An antibody Fv against the ICEBs1 excisionase

The target was the excisionase of ICEBs1, a bacterial mobile genetic element. Its binding site was largely helical, with a few loop residues, and mixed basic side chains with aromatic and aliphatic ones.

Target sequence: MKSNYMMGAEDVANELGISKGHAYKVIRQLNEELEKSGFIIVVGKVPRAFWEKKFYGYQTVQTA

Starting Fv: VH: EVQLQQFGAELVKPGASVKISCKASGYTFTRYQIDWVKQSHGKSLEWIGDIYPLDGETVYNQKFKGKATLTVDKSSSTAYMELRSLTSEDTAIYYCARGTLLSSDHWGQGTSVTVSS VL: DIVMTQSPSSLSVSAGEKVTMSCKSSQSIFDSRLNENYLAWYQQKPGQPPKLLISGASTRASGVPDRFTGSGSGTDFTLTISSVQAEDLAVYYCQNSYDGRVTFGAGTKLELK

Predicted starting complex, target first:
């Protein structure tokens, strides 16, 4: 399987054990932080590298 | 500035349906969910559900399944709620609001729906 | 559904007084993975829509005066107004949004003497 550089709502939902609707809200909040830091974002998706930094030490990293 | 525009009043007969609108401006419509909230006179707020304009994903409060239908029109940046089989218990003010993870940060002025024989 | 219980149902105070009001959830609404409480506070003045005051239990929304403070975590939350102003006459609602499902408290009505 290829690594996915971008996480979508299904990926976030699976990682956190939450609904797809809830996952979209998490993604949007993470992207607000990225945008404030000067990064260009993709609506409805979040970079896996950023996800891993935010959740490092609290969750097992998974490849998609 | 972020705005959610609602129209002020609908007078409808029992058994009919009504479709109310919420026009968004001042932000990218597909970035935020739209929540819908009911407030009966002198009562608390009840969440009806939300819709994510990006892909049309909806989440409904179980109490409102079969009563409310949420849709969006991305080309006009407008969210809609249809209420069906209206009764006097549906008489209320209905708000749309821009949903975030932790809150609803901007609210429309509300649409008053009155169901009267 | 998570039940949000607000107390008291109403308060009557003089301008300049400190006010506290309580919101309790029927189960914890703290998410340790995100380090977030799914709790918001709203002010609703007569004839107006609700206005966001506080998100994440303690973060003031833009333009909200410093006299409004949110605190608490898990199941017990408090909204404090350090020096009540005449324009603070309103009903205050807490909101839970745990797991993307929203419930509101019944409100605390603030009246000025």
């Amino acid at each position: 399987m290829k690594s996915n550089y971008m996480m979508g709502a299904e990926d976030v939902a699976n990682e956190l054990g939450i609904s797809k609707g809830h996952a979209y809200k998490v993604i949007r909040q993470l992207n607000e932080e990225l945008e404030k830091s000067g990064f260009i974002i993709v609506v409805g998706k979040v970079p896996r590298a950023f996800w891993e930094k935010k959740f490092y030490g609290y969750q097992t990293v998974q490849t998609a | 500035e972020v705005q959610l525009q609602q129209f002020g009043a609908e007078l409808v007969k029992p058994g009919a349906s009504v479709k109310i609108s919420c026009k968004a401006s001042g932000y990218t419509f597909t970035r935020y969910q739209i929540d819908w909230v009911k407030q009966s006179h002198g009562k608390s707020l009840e969440w009806i559900g939300d819709i994510y304009p990006l892909d049309g994903e909806t989440v409904y409060n179980q109490k409102f399944k079969g009563k409310a239908t949420l849709t969006v029109d991305k080309s006009s940046s407008t969210a809609y709620m249809e209420l069906r089989s209206l009764t006097s218990e549906d008489t209320a003010i209905y708000y749309c609001a821009r949903g975030t993870l932790l809150s609803s940060d901007h609210w429309g002025q509300g649409t008053s729906v009155t169901v009267s024989s | 559904d998570i039940v949000m219980t607000q107390s008291p149902s109403s308060l009557s105070v003089s301008a300049g007084e400190k006010v506290t009001m309580s919101c309790k959830s029927s189960q914890s609404i703290f998410d340790s993975r995100l380090n977030e409480n799914y709790l918001a506070w709203y002010q609703q003045k007569p004839g107006q829509p609700p206005k966001l005051l506080i998100s994440g239990a303690s973060t003031r929304a833009s333009g909200v005066p410093d006299r409004f403070t949110g605190s608490g975590s898990g199941t017990d939350f408090t909204l404090t107004i350090s020096s009540v102003q005449a324009e603070d006459l309103a009903v205050y609602y807490c909101q839970n949004s745990y797991d993307g499902r929203v419930t509101f408290g019944a409100g605390t009505k603030l009246e000025l003497k």

Numbering runs sequentially along each chain, and binder residues are marked VH or VL. All structures and outcomes described here are model predictions, untested by experiment.

In the first round, the VH p.Asp55Pro variant was predicted to bind far less favorably than the starting design. This CDR-H2 aspartate had formed a salt bridge with target Lys20, and had hydrogen bonded to and packed against target Tyr24. Proline could supply neither polar interaction and may have strained the loop. No reliable pose emerged.

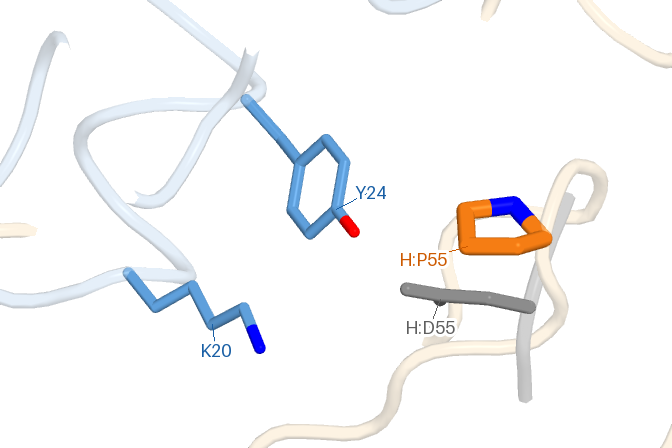
VH p.Asp55Pro beside target Lys20 and Tyr24, with the old side chain gray, the new one orange and target residues blue. Throughout, dashed lines are the polar contacts of just the one model drawn; only those that persist from model to model count as bonds in the text.

With VL p.Asp99Glu, in CDR-L3, the Fv was predicted to bind about as strongly as before. The aspartate's hydrogen bond to target His22 gave way to a glancing contact, while VH Glu57 gained packing against target Lys20. The changes may have offset each other, and the aspartate stayed.

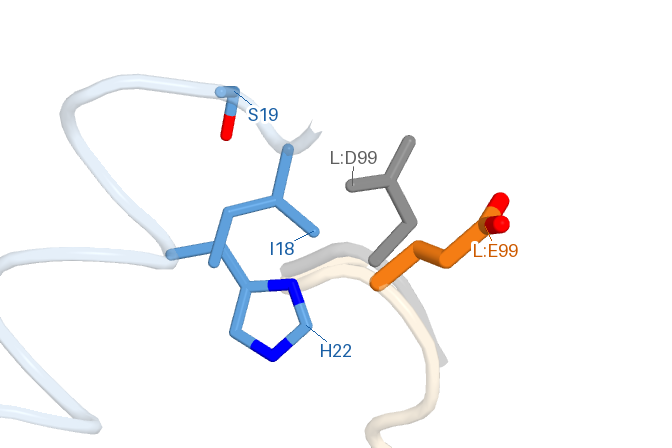
VL p.Asp99Glu with target Ile18, Ser19 and His22.

The next variant, VL p.Leu34Val, was computed to bind more weakly than the running best. The CDR-L1 leucine had reached target Val26 and Phe55, whereas the shorter valine reached only Phe55. VL Glu36 also lost its hydrogen bond to target Gln29. A new salt bridge between VH Glu57 and target Lys20 apparently did not compensate.

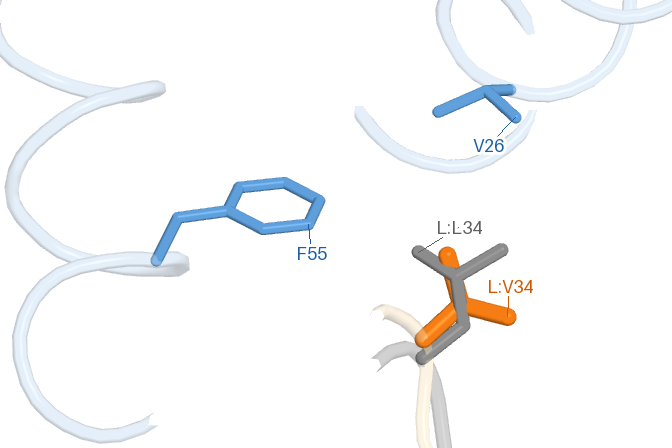
VL p.Leu34Val with target Val26 and Phe55.

VH p.Asp55Lys seemed to diminish predicted affinity, and left no dependable pose. It put a positive charge where the aspartate had paired with target Lys20. Together with the proline result, this suggested that the carboxylate's interactions with target Lys20 and Tyr24 were worth preserving.

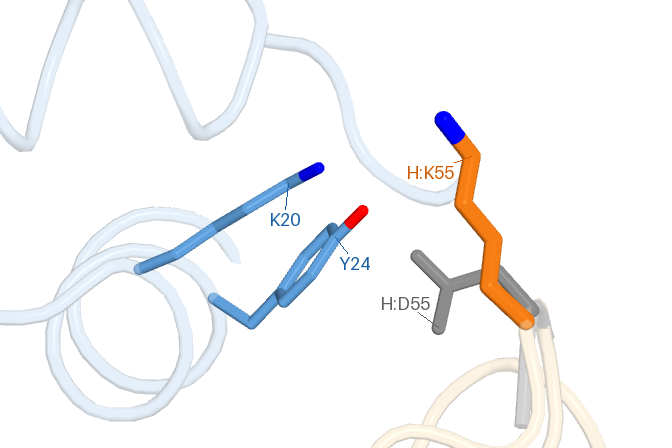
VH p.Asp55Lys with target Lys20 and Tyr24.

VH p.Tyr52His, also in CDR-H2, was predicted to be detrimental to binding. Both rings packed against target Tyr24, so the contacts alone did not explain the loss. The smaller, more polar imidazole may have made a poorer partner for that aromatic surface.

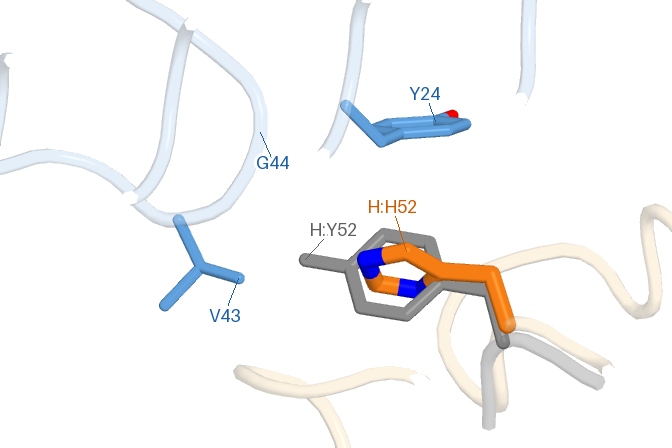
VH p.Tyr52His with target Tyr24, Val43 and Gly44.

With VH p.Tyr52Lys, computed binding deteriorated sharply, and the complex could not be placed with confidence. A flexible, charged chain was presumably a poor substitute for the flat ring against target Tyr24, particularly on an already basic surface.

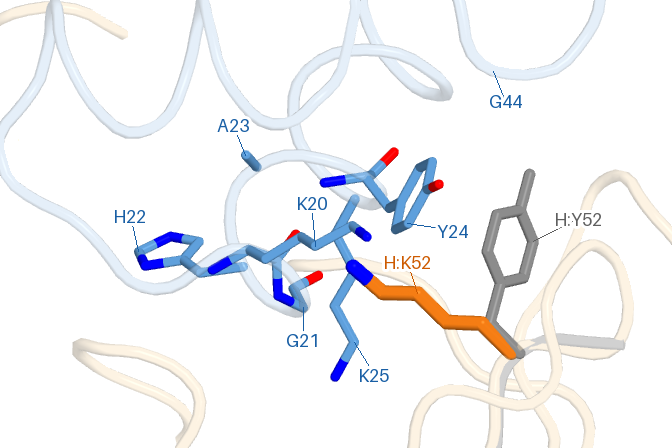
VH p.Tyr52Lys laid onto the earlier design's pose, with target Lys20 through Lys25 and Gly44.

In simulations, the CDR-H3 variant VH p.Leu102Tyr was predicted to bind less favorably than the running best. Leucine and tyrosine both merely grazed target Gln29, but VL Leu34 lost its packing against target Val26, and VL Glu36 its hydrogen bond to Gln29. The bulkier ring may have disturbed the nearby light-chain loop.

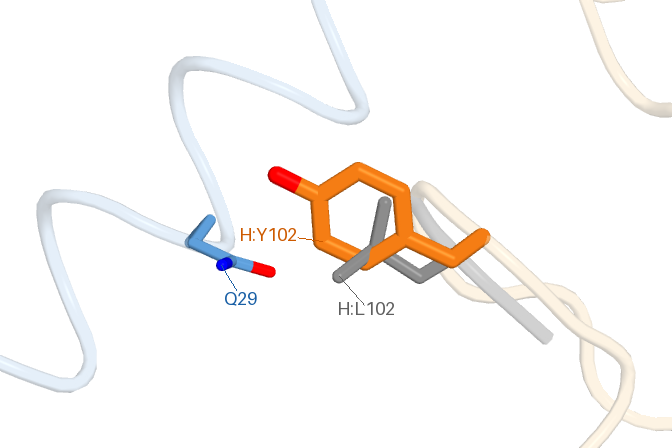
VH p.Leu102Tyr with target Gln29.

Given VH p.Arg31Lys, the Fv was expected to bind more strongly, and this became the running best. Like the arginine, the CDR-H1 lysine formed a salt bridge with target Glu35 and packed against target Val43. The gain had no evident explanation in these contacts.

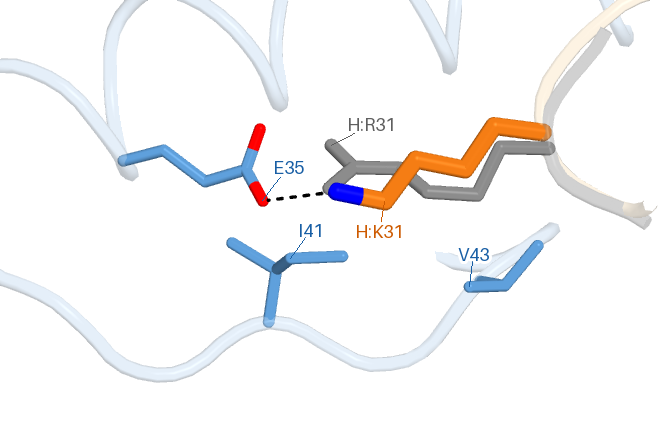
VH p.Arg31Lys with target Glu35, Ile41 and Val43.

On that background, VL p.Tyr98Trp gave a variant predicted to bind about as strongly as the running best. Neither aromatic side chain at this CDR-L3 position made a persistent contact with the target, and the tyrosine was retained.

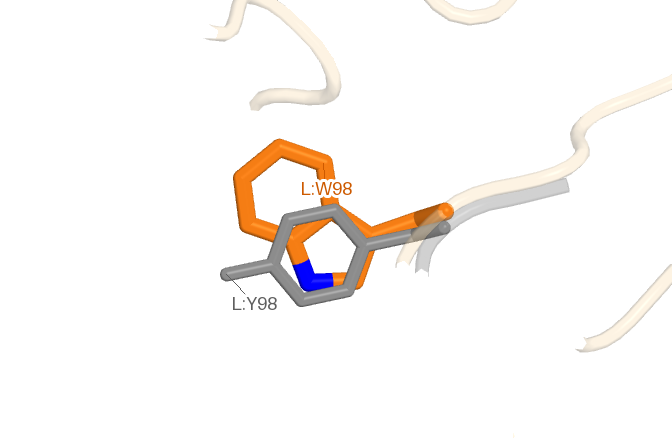
VL p.Tyr98Trp, with no target residue close enough to be drawn.

VH p.Leu101Gly appeared to diminish computed affinity greatly. In the running best, this CDR-H3 leucine lay against target Lys25 and Gln29. Glycine removed that packing surface and probably loosened the loop as well, and no convincing pose was found.

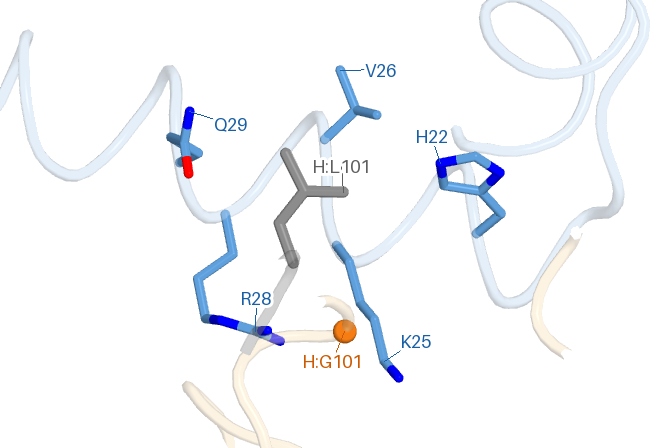
VH p.Leu101Gly laid onto the earlier design's pose, with target His22, Lys25, Val26, Arg28 and Gln29.

VH p.Tyr52Asp was predicted to be highly detrimental, and its pose was uncertain. A short carboxylate could hardly reproduce the packing against target Tyr24. Since both charges had now fared badly here, the loss of the ring seemed more important than the sign of the charge.

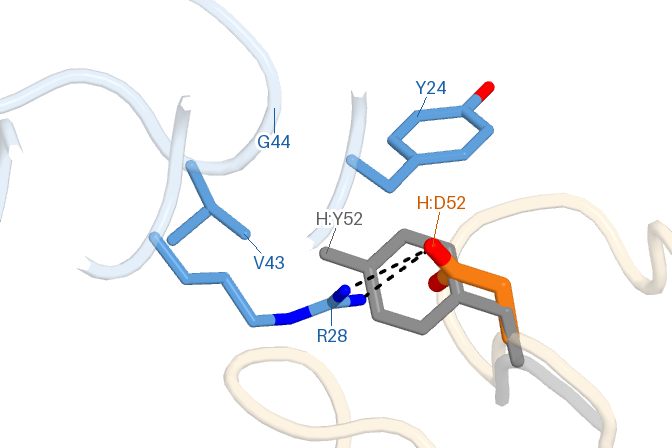
VH p.Tyr52Asp with target Tyr24, Arg28, Val43 and Gly44.

With VH p.Gln33Phe, modelled binding improved, and the replacement joined VH Lys31 in the running best. The CDR-H1 glutamine had hydrogen bonded to the backbone of target Gly21 and packed against Lys25. Phenylalanine gave up that bond but covered target Gly21, Tyr24 and Lys25. Glycine leaves room on a helix face for a flat ring, and the broader packing probably outweighed the lost bond.

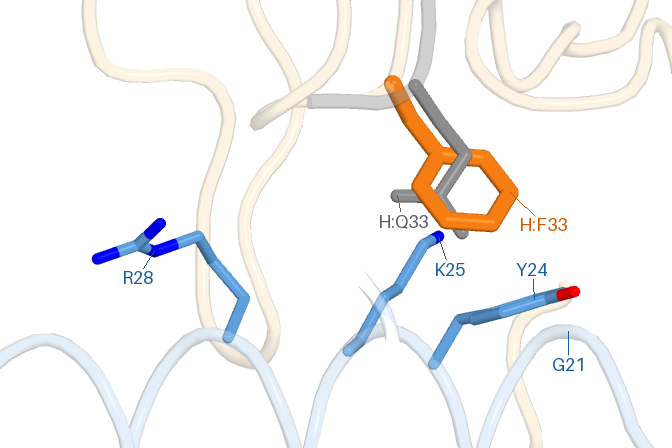
VH p.Gln33Phe with target Gly21, Tyr24, Lys25 and Arg28.

In simulations, the VH p.Glu57His variant was predicted to bind more favorably than the running best, and it was carried forward. By then the CDR-H2 glutamate had been packing against target Lys20 and forming a salt bridge with it. Histidine lost the bridge but packed against both Lys20 and target Tyr24, and VL Asp99 gained a backbone hydrogen bond to target Ser19. With VH Asp55 already pairing with Lys20, a ring may have been more useful than a second acid.

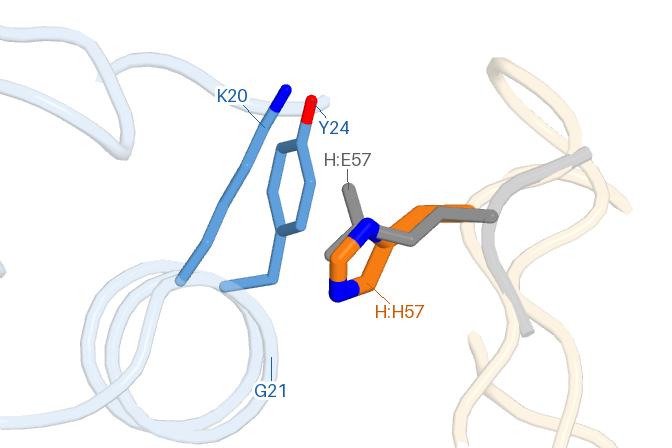
VH p.Glu57His with target Lys20, Gly21 and Tyr24.

When VL p.Tyr98Trp was applied to this newer background, the Fv was predicted to bind about as strongly as without it. Again neither ring engaged the target consistently, and the replacement was not kept.

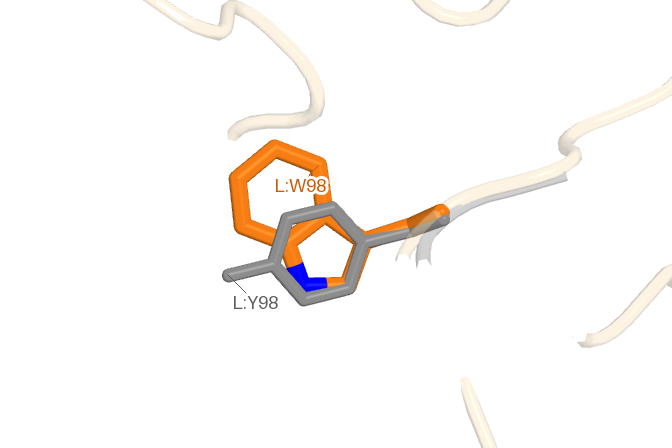
VL p.Tyr98Trp on the newer background, with no target residue near enough to be drawn.

The VH p.Tyr52Trp variant was computed to bind far more weakly than the running best. Tryptophan extended the packing from target Tyr24 to Arg28 and Val43. VH Phe33 and VH Thr100 also gained contact with Arg28, and VL Arg33 with target Phe55. However, VH Tyr32 lost its hydrogen bond to target Glu32, and VH Lys31 lost its packing against Arg28, along with that close approach of like charges. The indole may have been too large, rearranging the interface at a cost that the extra contacts did not repay.

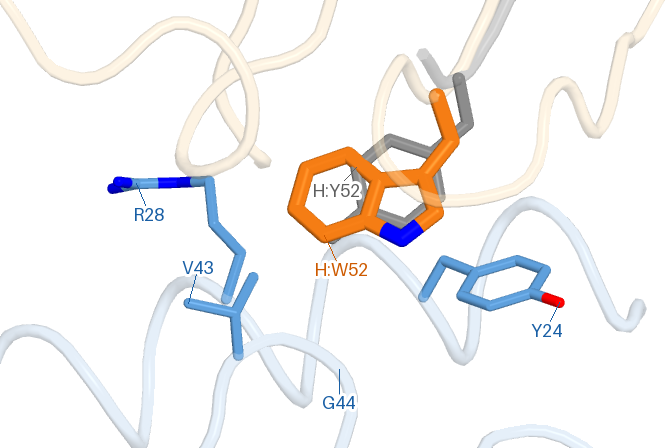
VH p.Tyr52Trp with target Tyr24, Arg28, Val43 and Gly44.

VH p.Tyr52Phe seemed to leave predicted affinity intact, and the running best was unchanged. Phenylalanine packed against target Tyr24 as tyrosine had. Set against the other replacements here, this suggested that the six-membered ring mattered and its hydroxyl was dispensable.

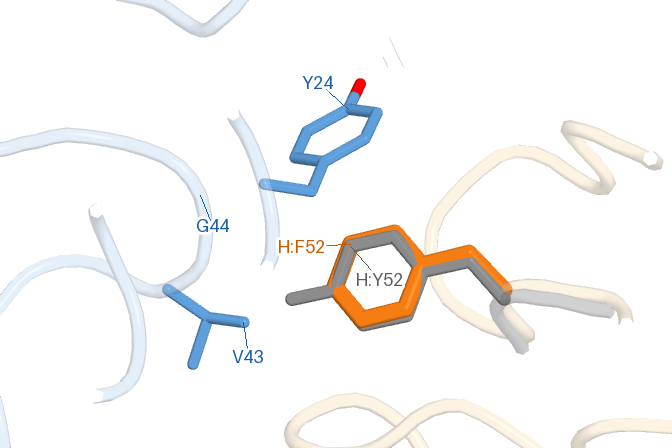
VH p.Tyr52Phe with target Tyr24, Val43 and Gly44.

VL p.Glu36Lys, in CDR-L1, was predicted to be roughly neutral for binding and was not adopted. The glutamate had hydrogen bonded to target Gln29 in the starting design but by now only brushed it, as did the lysine. So marginal a contact probably explained why charge reversal was tolerated.

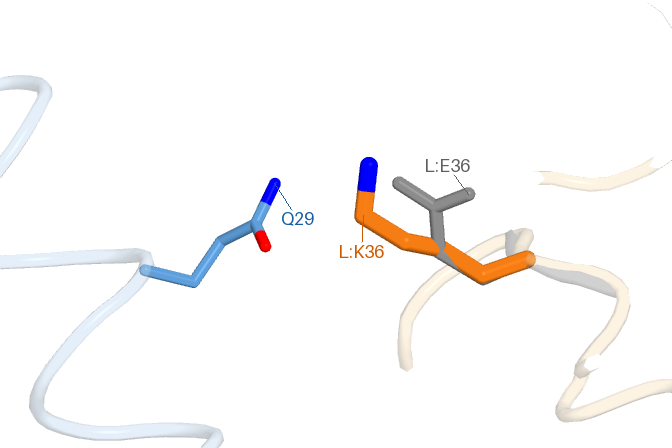
VL p.Glu36Lys with target Gln29.

The best design overall carried VH p.Arg31Lys/p.Gln33Phe/p.Glu57His with an unchanged VL. It was predicted to bind far better than the starting Fv, through a confidently modelled interface.

Final Fv: VH: EVQLQQFGAELVKPGASVKISCKASGYTFTKYFIDWVKQSHGKSLEWIGDIYPLDGHTVYNQKFKGKATLTVDKSSSTAYMELRSLTSEDTAIYYCARGTLLSSDHWGQGTSVTVSS VL: DIVMTQSPSSLSVSAGEKVTMSCKSSQSIFDSRLNENYLAWYQQKPGQPPKLLISGASTRASGVPDRFTGSGSGTDFTLTISSVQAEDLAVYYCQNSYDGRVTFGAGTKLELK

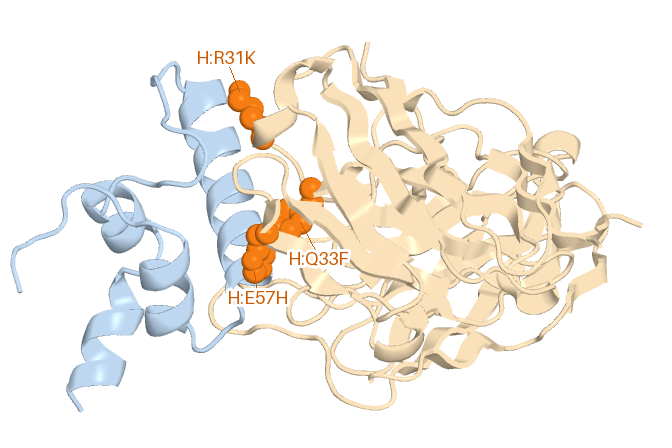
The final complex, with the target pale blue, the binder pale orange and side chains that differ from the start shown as orange spheres.

Taken together, the predictions favored rings of moderate size around target Tyr24: phenylalanine at VH 33, tyrosine or phenylalanine at VH 52, and histidine at VH 57. They also favored aspartate at VH 55 for target Lys20 and Tyr24, lysine over arginine at VH 31 for target Glu35, leucine at VH 101 against target Lys25, Val26 and Gln29, and leucine at VL 34 against target Val26 and Phe55. The final model also held VH Asp50 against target Lys25, VH Tyr32 against Glu32, VH Leu54 against Val43, VL Arg33 against Leu16 and VL Tyr38 against His22, although these positions were never varied.

The replacements tried at VL 36, 98 and 99 made little predicted difference. The models argued against a charged residue, histidine or tryptophan at VH 52, proline or lysine at VH 55, shortening the leucine at VH 101 or VL 34, and tyrosine at VH 102.